# Fitting a nanobody to a DUF3343 domain

A surface that mixes hydrocarbon with charge poses two problems: a binder must cover the greasy side chains closely without stranding polar groups away from water. The DUF3343 domain-containing protein of Falseniella ignava offered such a surface, with leucine, isoleucine, valine and tyrosine among charged residues on helices, strands and loops.

Target sequence: MRLNVYVSFEDLYEAIEYDKIAKERGLSGKLVSVPREISSGCGYAWRTRRHSVSQLHQMMEDIKFSAIHDLS

Starting nanobody: QVQLVESGGGLVQAGGSLRLSCAASGFTSSIRLEGWYRQAPGKEREFVAAIDISRDRTYYADSVKGRFTISRDNAKNTVYLQMNSLKPEDTAVYYCAVYVLEDDEDPELNRYWGQGTQVTVSS

Co-folded model of the target and the binder:
């Protein structure tokens, strides 16, 4: 349990779609309220404790998001 | 006991209208977002529309913008999807979904699905 990676979004629908596709692709993560360290236009982020920034770029690069934040 | 009750589906001619309802009951925590997804046979479930209750904002998939309107009756804890100018391509099972923050100290949003309501648009 060493990773703490967040994906931020401009719109809530982007966050929901990211979460849906991530689950379909077998990724581990959940939608959460953004922590104070992260700016997100929709107020929610996708958090994973199991996937690195590079894994997310590799597996989710085709899905819209604003930024990926490594707070590990 | 949490429950989502969908209604309003049916058979309609192309160009027609339907209004879907989703009544939520039994939730002890704040519902933060309510929305609609749809799934046509042989396709993946896709986003249709959502309302972010805390920010009073609505969102629509490009394929339904201008034709569908999502709204909420706070007194009845019910969300509506007004579907106008229906096309055969809108034929699907429509699912209500809610996202709930169960505990103010736990930031995770939990998602609940309804059982779905069939919408069939004849050509």
């Amino acid at each position: 349990m060493r990773l703490n990676v967040y994906v931020s979004f401009e719109d809530l629908y982007e966050a929901i779609e990211y979460d849906k596709i991530a689950k379909e692709r077998g990724l581990s993560g959940k939608l959460v309220s953004v922590p104070r360290e992260i700016s997100s236009g929709c107020g929610y982020a996708w958090r994973t404790r199991r996937h690195s920034v590079s894994q997310l770029h590799q597996m989710m690069e085709d899905i819209k998001f604003s930024a990926i934040h490594d707070l590990s | 006991q949490v429950q989502l009750v969908e209604s309003g589906g049916g058979l309609v001619q192309a160009g027609g209208s339907l209004r879907l309802s989703c009544a939520a009951s039994g939730f002890t925590s704040s519902i933060r977002l309510e929305g609609w997804y749809r799934q046509a046979p042989g396709k993946e479930r896709e986003f249709v529309a959502a309302i972010d209750i805390s920010r009073d904002r609505t969102y629509y998939a490009d394929s339904v913008k201008g034709r569908f309107t999502i709204s909420r009756d706070n007194a009845k804890n019910t969300v509506y999807l007004q579907m106008n100018s229906l096309k055969p391509e809108d034929t699907a099972v429509y699912y209500c979904a809610v996202y709930v923050l169960e505990d103010d100290e736990d930031p995770e949003l939990n998602r609940y699905w309804g059982q779905g309501t069939q919408v069939t648009v004849s050509s």

All structures and binding effects described here came from computation, not measurement. Residues are numbered sequentially along each chain, not by an antibody scheme, and CDR1 to CDR3 are the nanobody's variable loops. Each design was made from the best so far, the incumbent, and compared with it.

## Pro107 to Gly

The binder's Pro107, in CDR3, rested against target Val32 and made a backbone hydrogen bond with target Ser33. With glycine there, predicted affinity was far higher than that of the starting design, and this became the incumbent.

Gly107 kept the hydrogen bond but gave up the Val32 contact, while binder Tyr37 and Tyr59 lost packing on the target helix. The contacts did not explain the gain; removing proline's ring may have let the loop settle more comfortably against the strand.

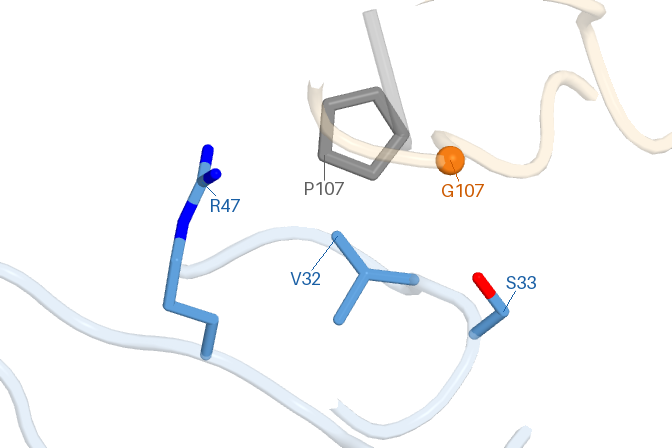
Pro107 to Gly near target Val32, Ser33 and Arg47, with the old side chain gray, the new one orange and target residues blue. These views use one predicted model apiece and draw its polar contacts as dashes; the text follows the consensus of the predictions, so the two can differ.

## Glu34 to Met and Asp106 to Glu

In the binder, Glu34 of CDR1 had no steady target contact, and Asp106 of CDR3 formed a salt bridge with target Arg47. The double variant was predicted to engage the target more strongly than the incumbent did, and replaced it.

The longer Glu106 reached both Arg47 and Arg49 of the target, and binder Leu109 gained contact with target Leu12. Met34 made no steady contact. Neither mutation could be credited alone.

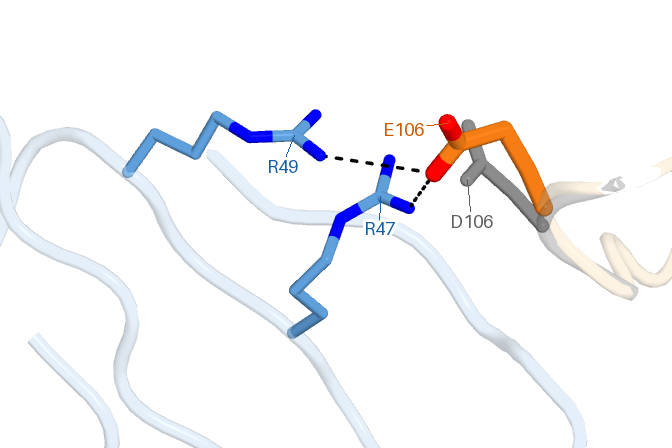
Asp106 to Glu beside target Arg47 and Arg49.

## Asp52 to Thr and Tyr59 to Arg

In CDR2, Asp52 grazed target Leu12, while Tyr59 hydrogen-bonded to target Asp11 and lay against it and Tyr13. With both mutations, the modelled binder gripped about the same, and the incumbent stayed.

Both new residues packed on Tyr13, but the Asp11 hydrogen bond disappeared. Binder Leu33 and Ala50 gained contact with Tyr13 as Phe47 lost it, so gains and losses may have cancelled.

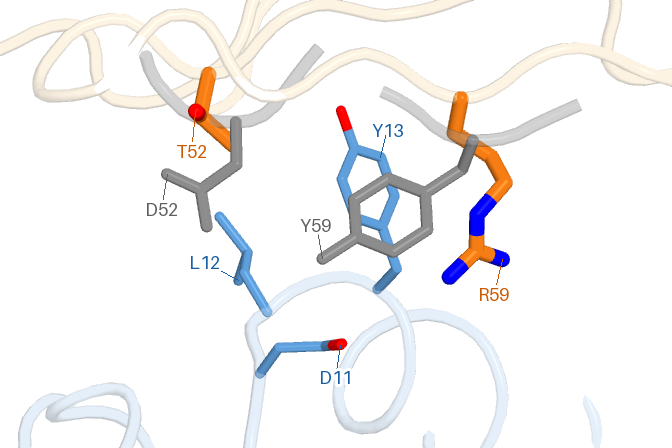
Asp52 to Thr and Tyr59 to Arg near target Asp11, Leu12 and Tyr13.

## Leu109 to Ile

Leu109 of CDR3 nestled among target Leu12, Leu31, Val32 and Tyr44, its backbone hydrogen-bonding to Lys30 and Leu31. Per the model, binding moved upward with isoleucine, and this design became the incumbent.

Ile109 kept the same partners, and binder Leu33 gained contact with target Tyr13. Isoleucine branches at its beta carbon and favors an extended backbone, which plausibly suited pairing with a strand.

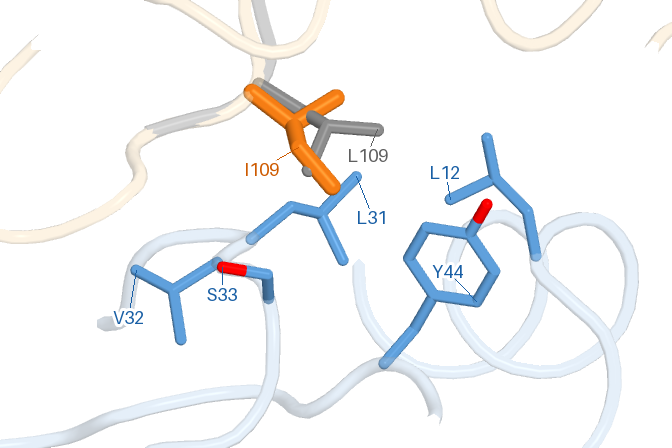
Leu109 to Ile among target Leu12, Leu31, Val32, Ser33 and Tyr44.

## Leu33 to Gln

Leu33 of CDR1 covered Leu12, Tyr13 and Ile16 on the target helix. The glutamine variant had similar predicted affinity and was not kept.

Gln33 only brushed those residues, and binder Arg55 lost its salt bridge to target Asp11. Glutamine's length may have filled enough of the space to offset its polarity.

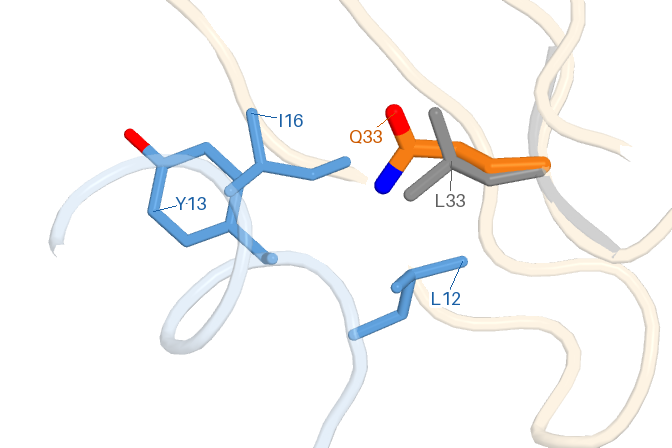
Leu33 to Gln against target Leu12, Tyr13 and Ile16.

## Ile109 to Tyr

The binder's Ile109 occupied the hydrophobic patch between the target's helix and strands. The tyrosine variant was predicted to engage the target far less strongly than the incumbent did, and was discarded.

Tyr109 retained the same partners, but binder Arg32, Leu33 and Arg55 lost contacts with target Tyr44, Tyr13 and Asp11, respectively. The ring was probably too bulky, displacing the other loops.

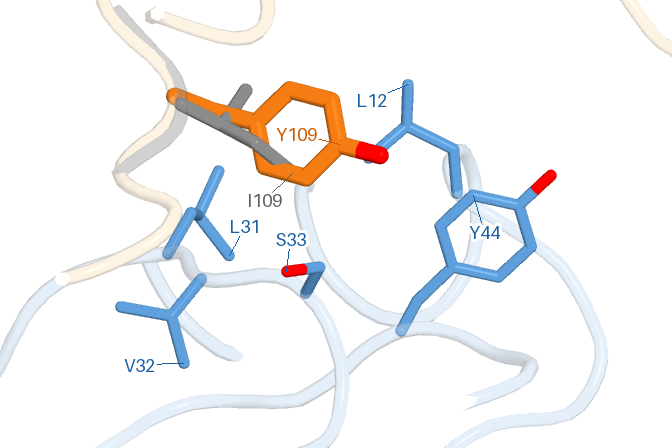
Ile109 to Tyr among target Leu12, Leu31, Val32, Ser33 and Tyr44.

## Gly107 to Ala

The binder's Gly107 met target Ser33 through a backbone hydrogen bond. With alanine, the modelled grip was about the same, so glycine stayed.

The bond persisted. Since a methyl group was tolerated, the earlier gain probably reflected the removal of proline more than any special need for glycine.

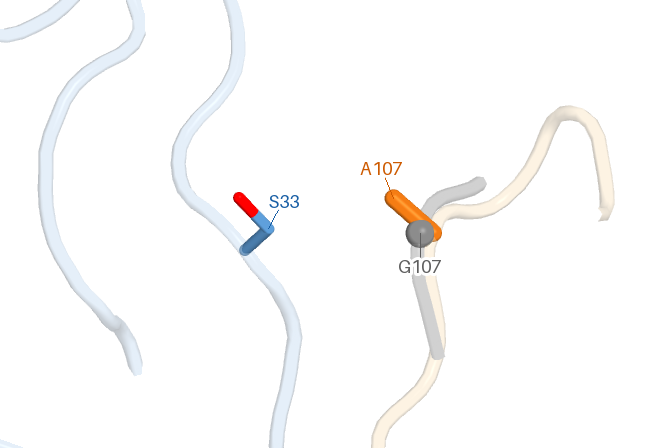
Gly107 to Ala beside target Ser33.

## Glu108 to Asp

Glu108 of CDR3 leaned on target Lys30 and paired with target Arg47. Computed binding moved neither up nor down with aspartate, and the incumbent remained.

The shorter Asp108 still touched Lys30 but lost the salt bridge. That pairing apparently added little, perhaps because binder Glu106 also served Arg47.

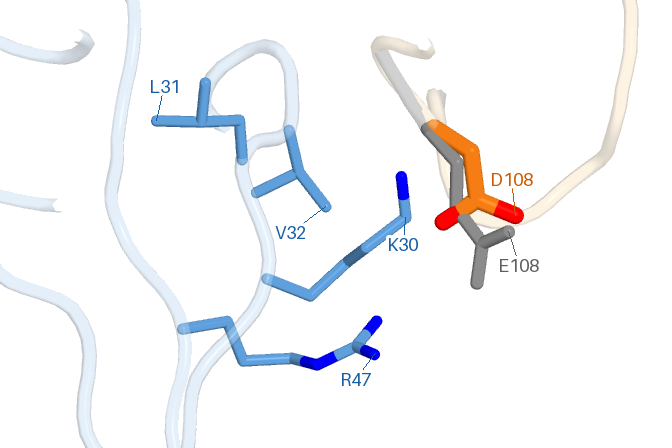
Glu108 to Asp near target Lys30, Leu31, Val32 and Arg47.

## Arg32 to Leu and Ser54 to Lys

Arg32 of CDR1 hydrogen-bonded to target Tyr44, which Ser54 of CDR2 only skimmed. The double variant had similar predicted affinity and was set aside.

Leu32 packed on target Leu12 instead, and Lys54 found no steady partner. The new packing may have balanced the lost hydrogen bond and the contacts shed by binder Leu33 and Leu101.

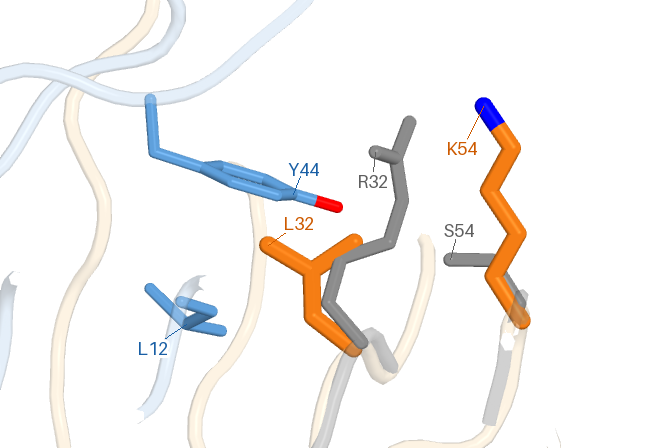
Arg32 to Leu and Ser54 to Lys near target Leu12 and Tyr44.

## Ser54 to Ile

The binder's Ser54 lay at the fringe of the site, by target Tyr44. The isoleucine variant was predicted to engage the target as strongly as the incumbent did, and was not adopted.

Ile54 made equally slight contact, and binder Arg55 lost its salt bridge to target Asp11. The added hydrocarbon seemingly had little to bury itself against.

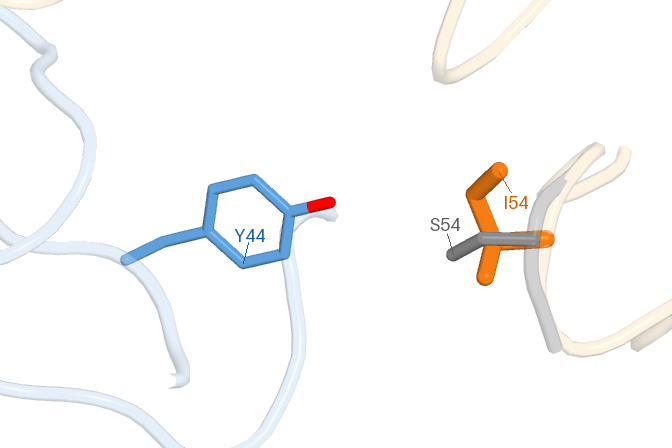
Ser54 to Ile beside target Tyr44.

## Leu33 to Val

The binder's Leu33 spanned target Leu12, Tyr13 and Ile16. With valine, the modelled binder gripped far worse, and leucine was retained.

Val33 reached only Leu12, and binder Arg55 and Leu101 lost contacts too. Because polar glutamine had been tolerated, reach and shape seemed to matter more here than hydrophobicity alone.

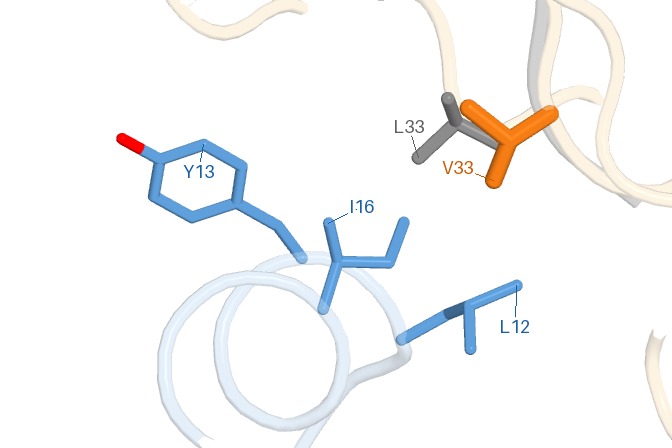
Leu33 to Val against target Leu12, Tyr13 and Ile16.

## Arg55 to Gly

Arg55 of CDR2 formed a salt bridge with target Asp11 and a hydrogen bond to the backbone of target Glu10. Per the model, binding held level with glycine, leaving the incumbent in place.

Both interactions vanished. Exposed polar contacts often barely repay the cost of displacing water, which may have been the case here.

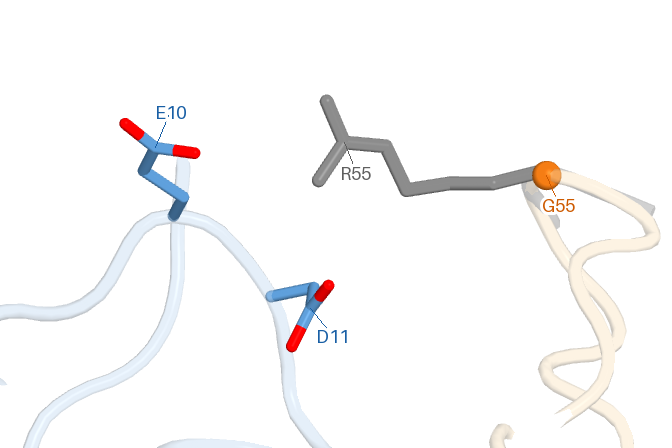
Arg55 to Gly near target Glu10 and Asp11.

## Arg55 to Lys and Ile109 to Leu

The binder's Arg55 held the target's Glu10–Asp11 loop, while Ile109 sat in the hydrophobic patch. Predicted affinity for the double variant was lower, and it was dropped.

Both replacements kept their partners, but binder Leu33 lost target Tyr13 and binder Leu101 lost target Ser33. The return to leucine was the likelier cause, since it undid an earlier gain.

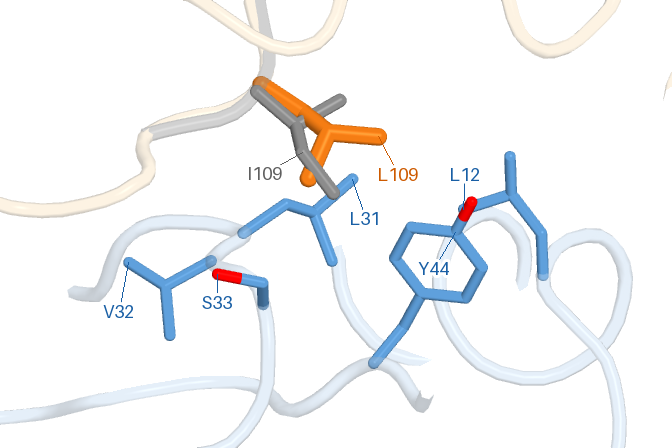
Ile109 to Leu among target Leu12, Leu31, Val32, Ser33 and Tyr44.

## Ile53 to Trp and Ile109 to Leu

Ile53 of CDR2 had no steady target contact, whereas Ile109 touched target Leu12, Leu31, Val32 and Tyr44. This variant was predicted to engage the target far less strongly than the incumbent did, and was rejected.

Trp53 found no partner, Leu109 lost Leu12, and binder Leu33 and Arg55 each lost a contact. Tryptophan may have distorted CDR2, compounding the cost of leucine, but it was never tested alone.

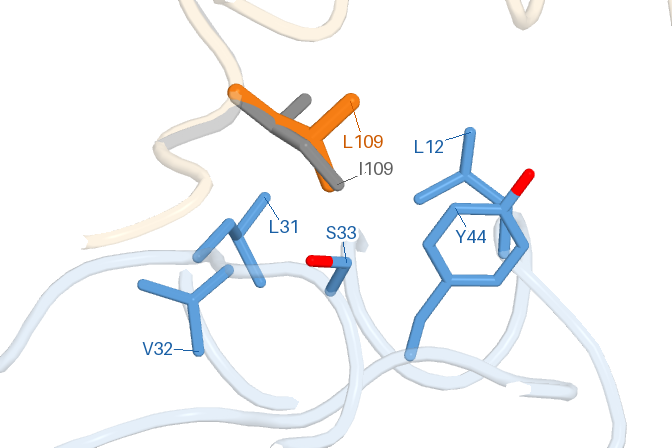
Ile109 to Leu, from the design also carrying Trp53, near target Leu12, Leu31, Val32, Ser33 and Tyr44.

## Tyr99 to Val

Tyr99 of CDR3 bridged Ile16 on the target helix and Leu31 on the strand. With valine, the predicted grip was far worse, so tyrosine stayed.

Val99 touched target Leu12 and Ile16 but not Leu31. Binder Leu101 lost target Ser33, and binder Glu108 lost its salt bridge. The large ring had probably both filled the space between helix and strand and braced CDR3.

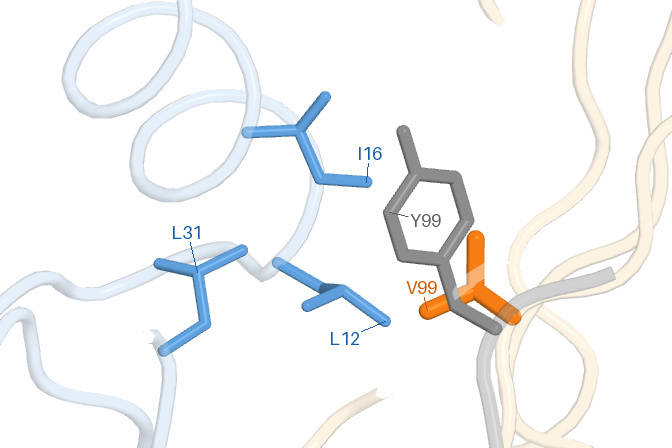
Tyr99 to Val near target Leu12, Ile16 and Leu31.

## Arg57 to Thr

Arg57 of CDR2 made a salt bridge with target Asp11. Computed binding moved neither way with threonine, and the incumbent stood.

Thr57 had no steady contact, but binder Arg55 now also packed against Asp11, perhaps compensating.

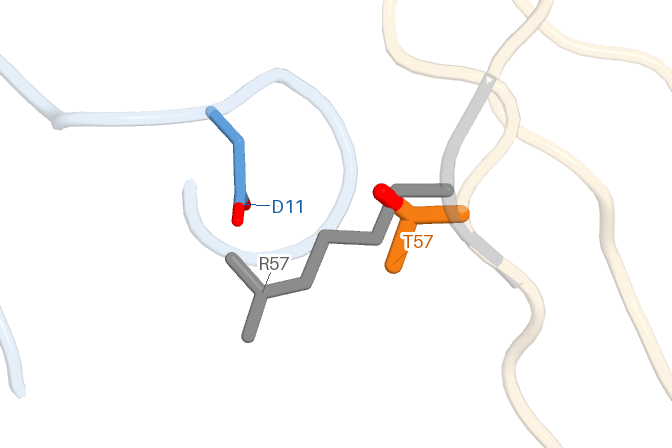
Arg57 to Thr near target Asp11.

## Glu106 to Lys

The binder's Glu106 paired with target Arg47 and Arg49. The lysine variant had similar predicted affinity and was not carried forward.

Lys106 lost both bridges and merely brushed target Val32 and Arg47, presumably keeping its charge in water. This cast doubt on those bridges as the source of the earlier gain with Met34 and Glu106.

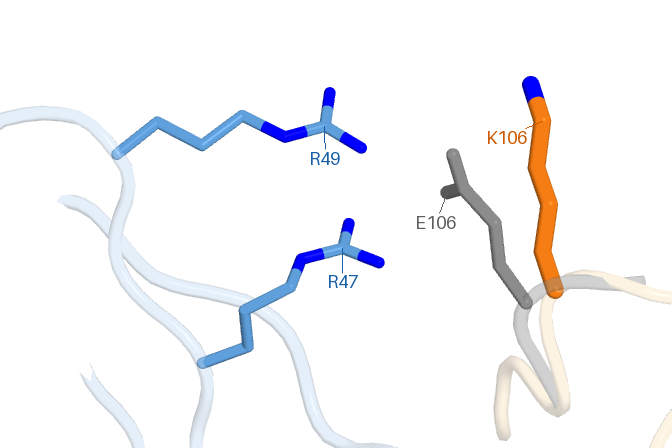
Glu106 to Lys beside target Arg47 and Arg49.

## Ser54 to Thr

The binder's Ser54 made glancing contact with target Tyr44. The threonine variant was expected to engage the target as strongly as the incumbent did, and serine was kept.

Thr54 was just as peripheral, consistent with this position's apparent indifference to side chain.

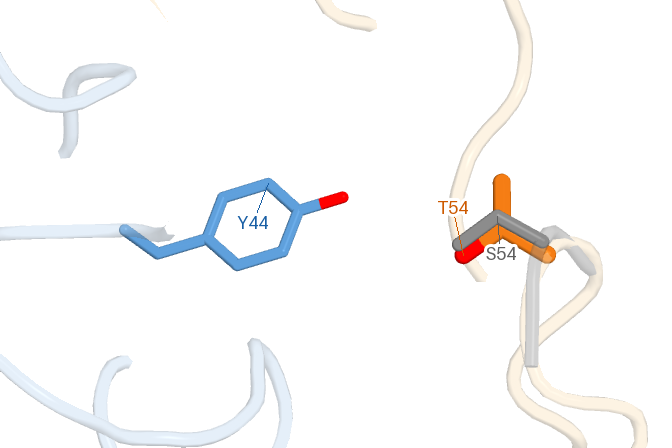
Ser54 to Thr beside target Tyr44.

## Arg55 to Lys

The binder's Arg55 contacted target Asp11 and the Glu10 backbone. With lysine alone, the modelled grip was about the same, and the incumbent remained.

Lys55 preserved both interactions. Its neutrality pointed to Leu109 as the cause of the loss when the two were combined.

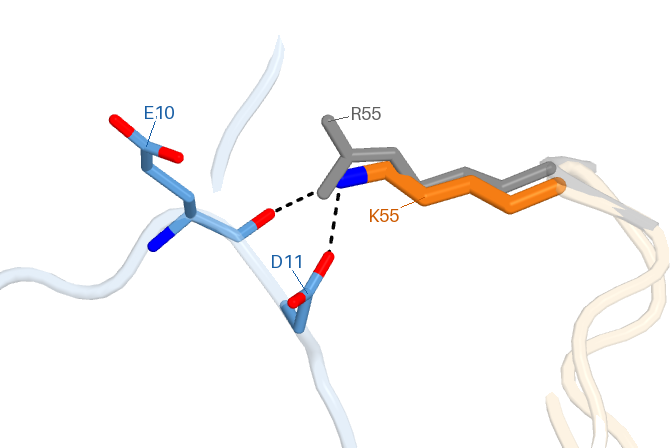
Arg55 to Lys near target Glu10 and Asp11.

## What the target wants from a binder

The best design carried Glu34 to Met, Asp106 to Glu, Pro107 to Gly and Leu109 to Ile. It was predicted to bind far better than the starting nanobody, with a confidently modelled interface.

Final nanobody: QVQLVESGGGLVQAGGSLRLSCAASGFTSSIRLMGWYRQAPGKEREFVAAIDISRDRTYYADSVKGRFTISRDNAKNTVYLQMNSLKPEDTAVYYCAVYVLEDDEEGEINRYWGQGTQVTVSS

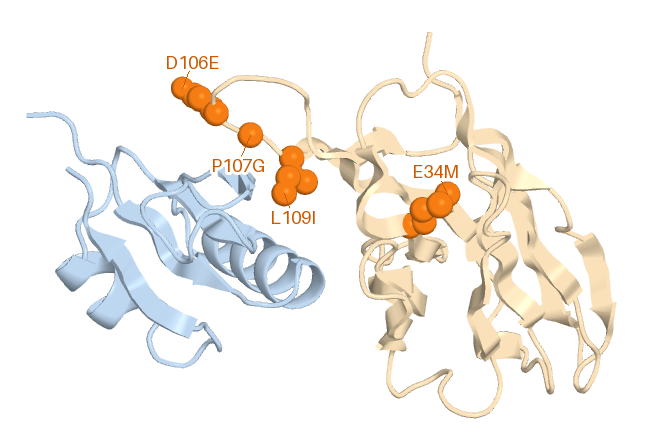
The final complex, with the target pale blue, the binder pale orange and side chains that differ from the start as orange spheres.

The predictions favored close packing on target Leu12, Tyr13, Ile16, Leu31, Val32 and Tyr44, together with backbone hydrogen bonds from CDR3 to the strand spanning Lys30 to Ser33. Three binder side chains appeared to carry this interface: a beta-branched isoleucine at 109, a large tyrosine ring at 99, and a residue with the reach of leucine or glutamine at 33. Binder position 107 was best served by glycine or alanine.

The charges at binder positions 55, 57, 106 and 108 complemented the target, but each salt-bridging residue could be replaced singly with little predicted effect, and position 54 was similarly permissive. The predictions argued against proline at 107, valine at 33 or 99, tyrosine or a return to leucine at 109 and, less certainly, tryptophan at 53.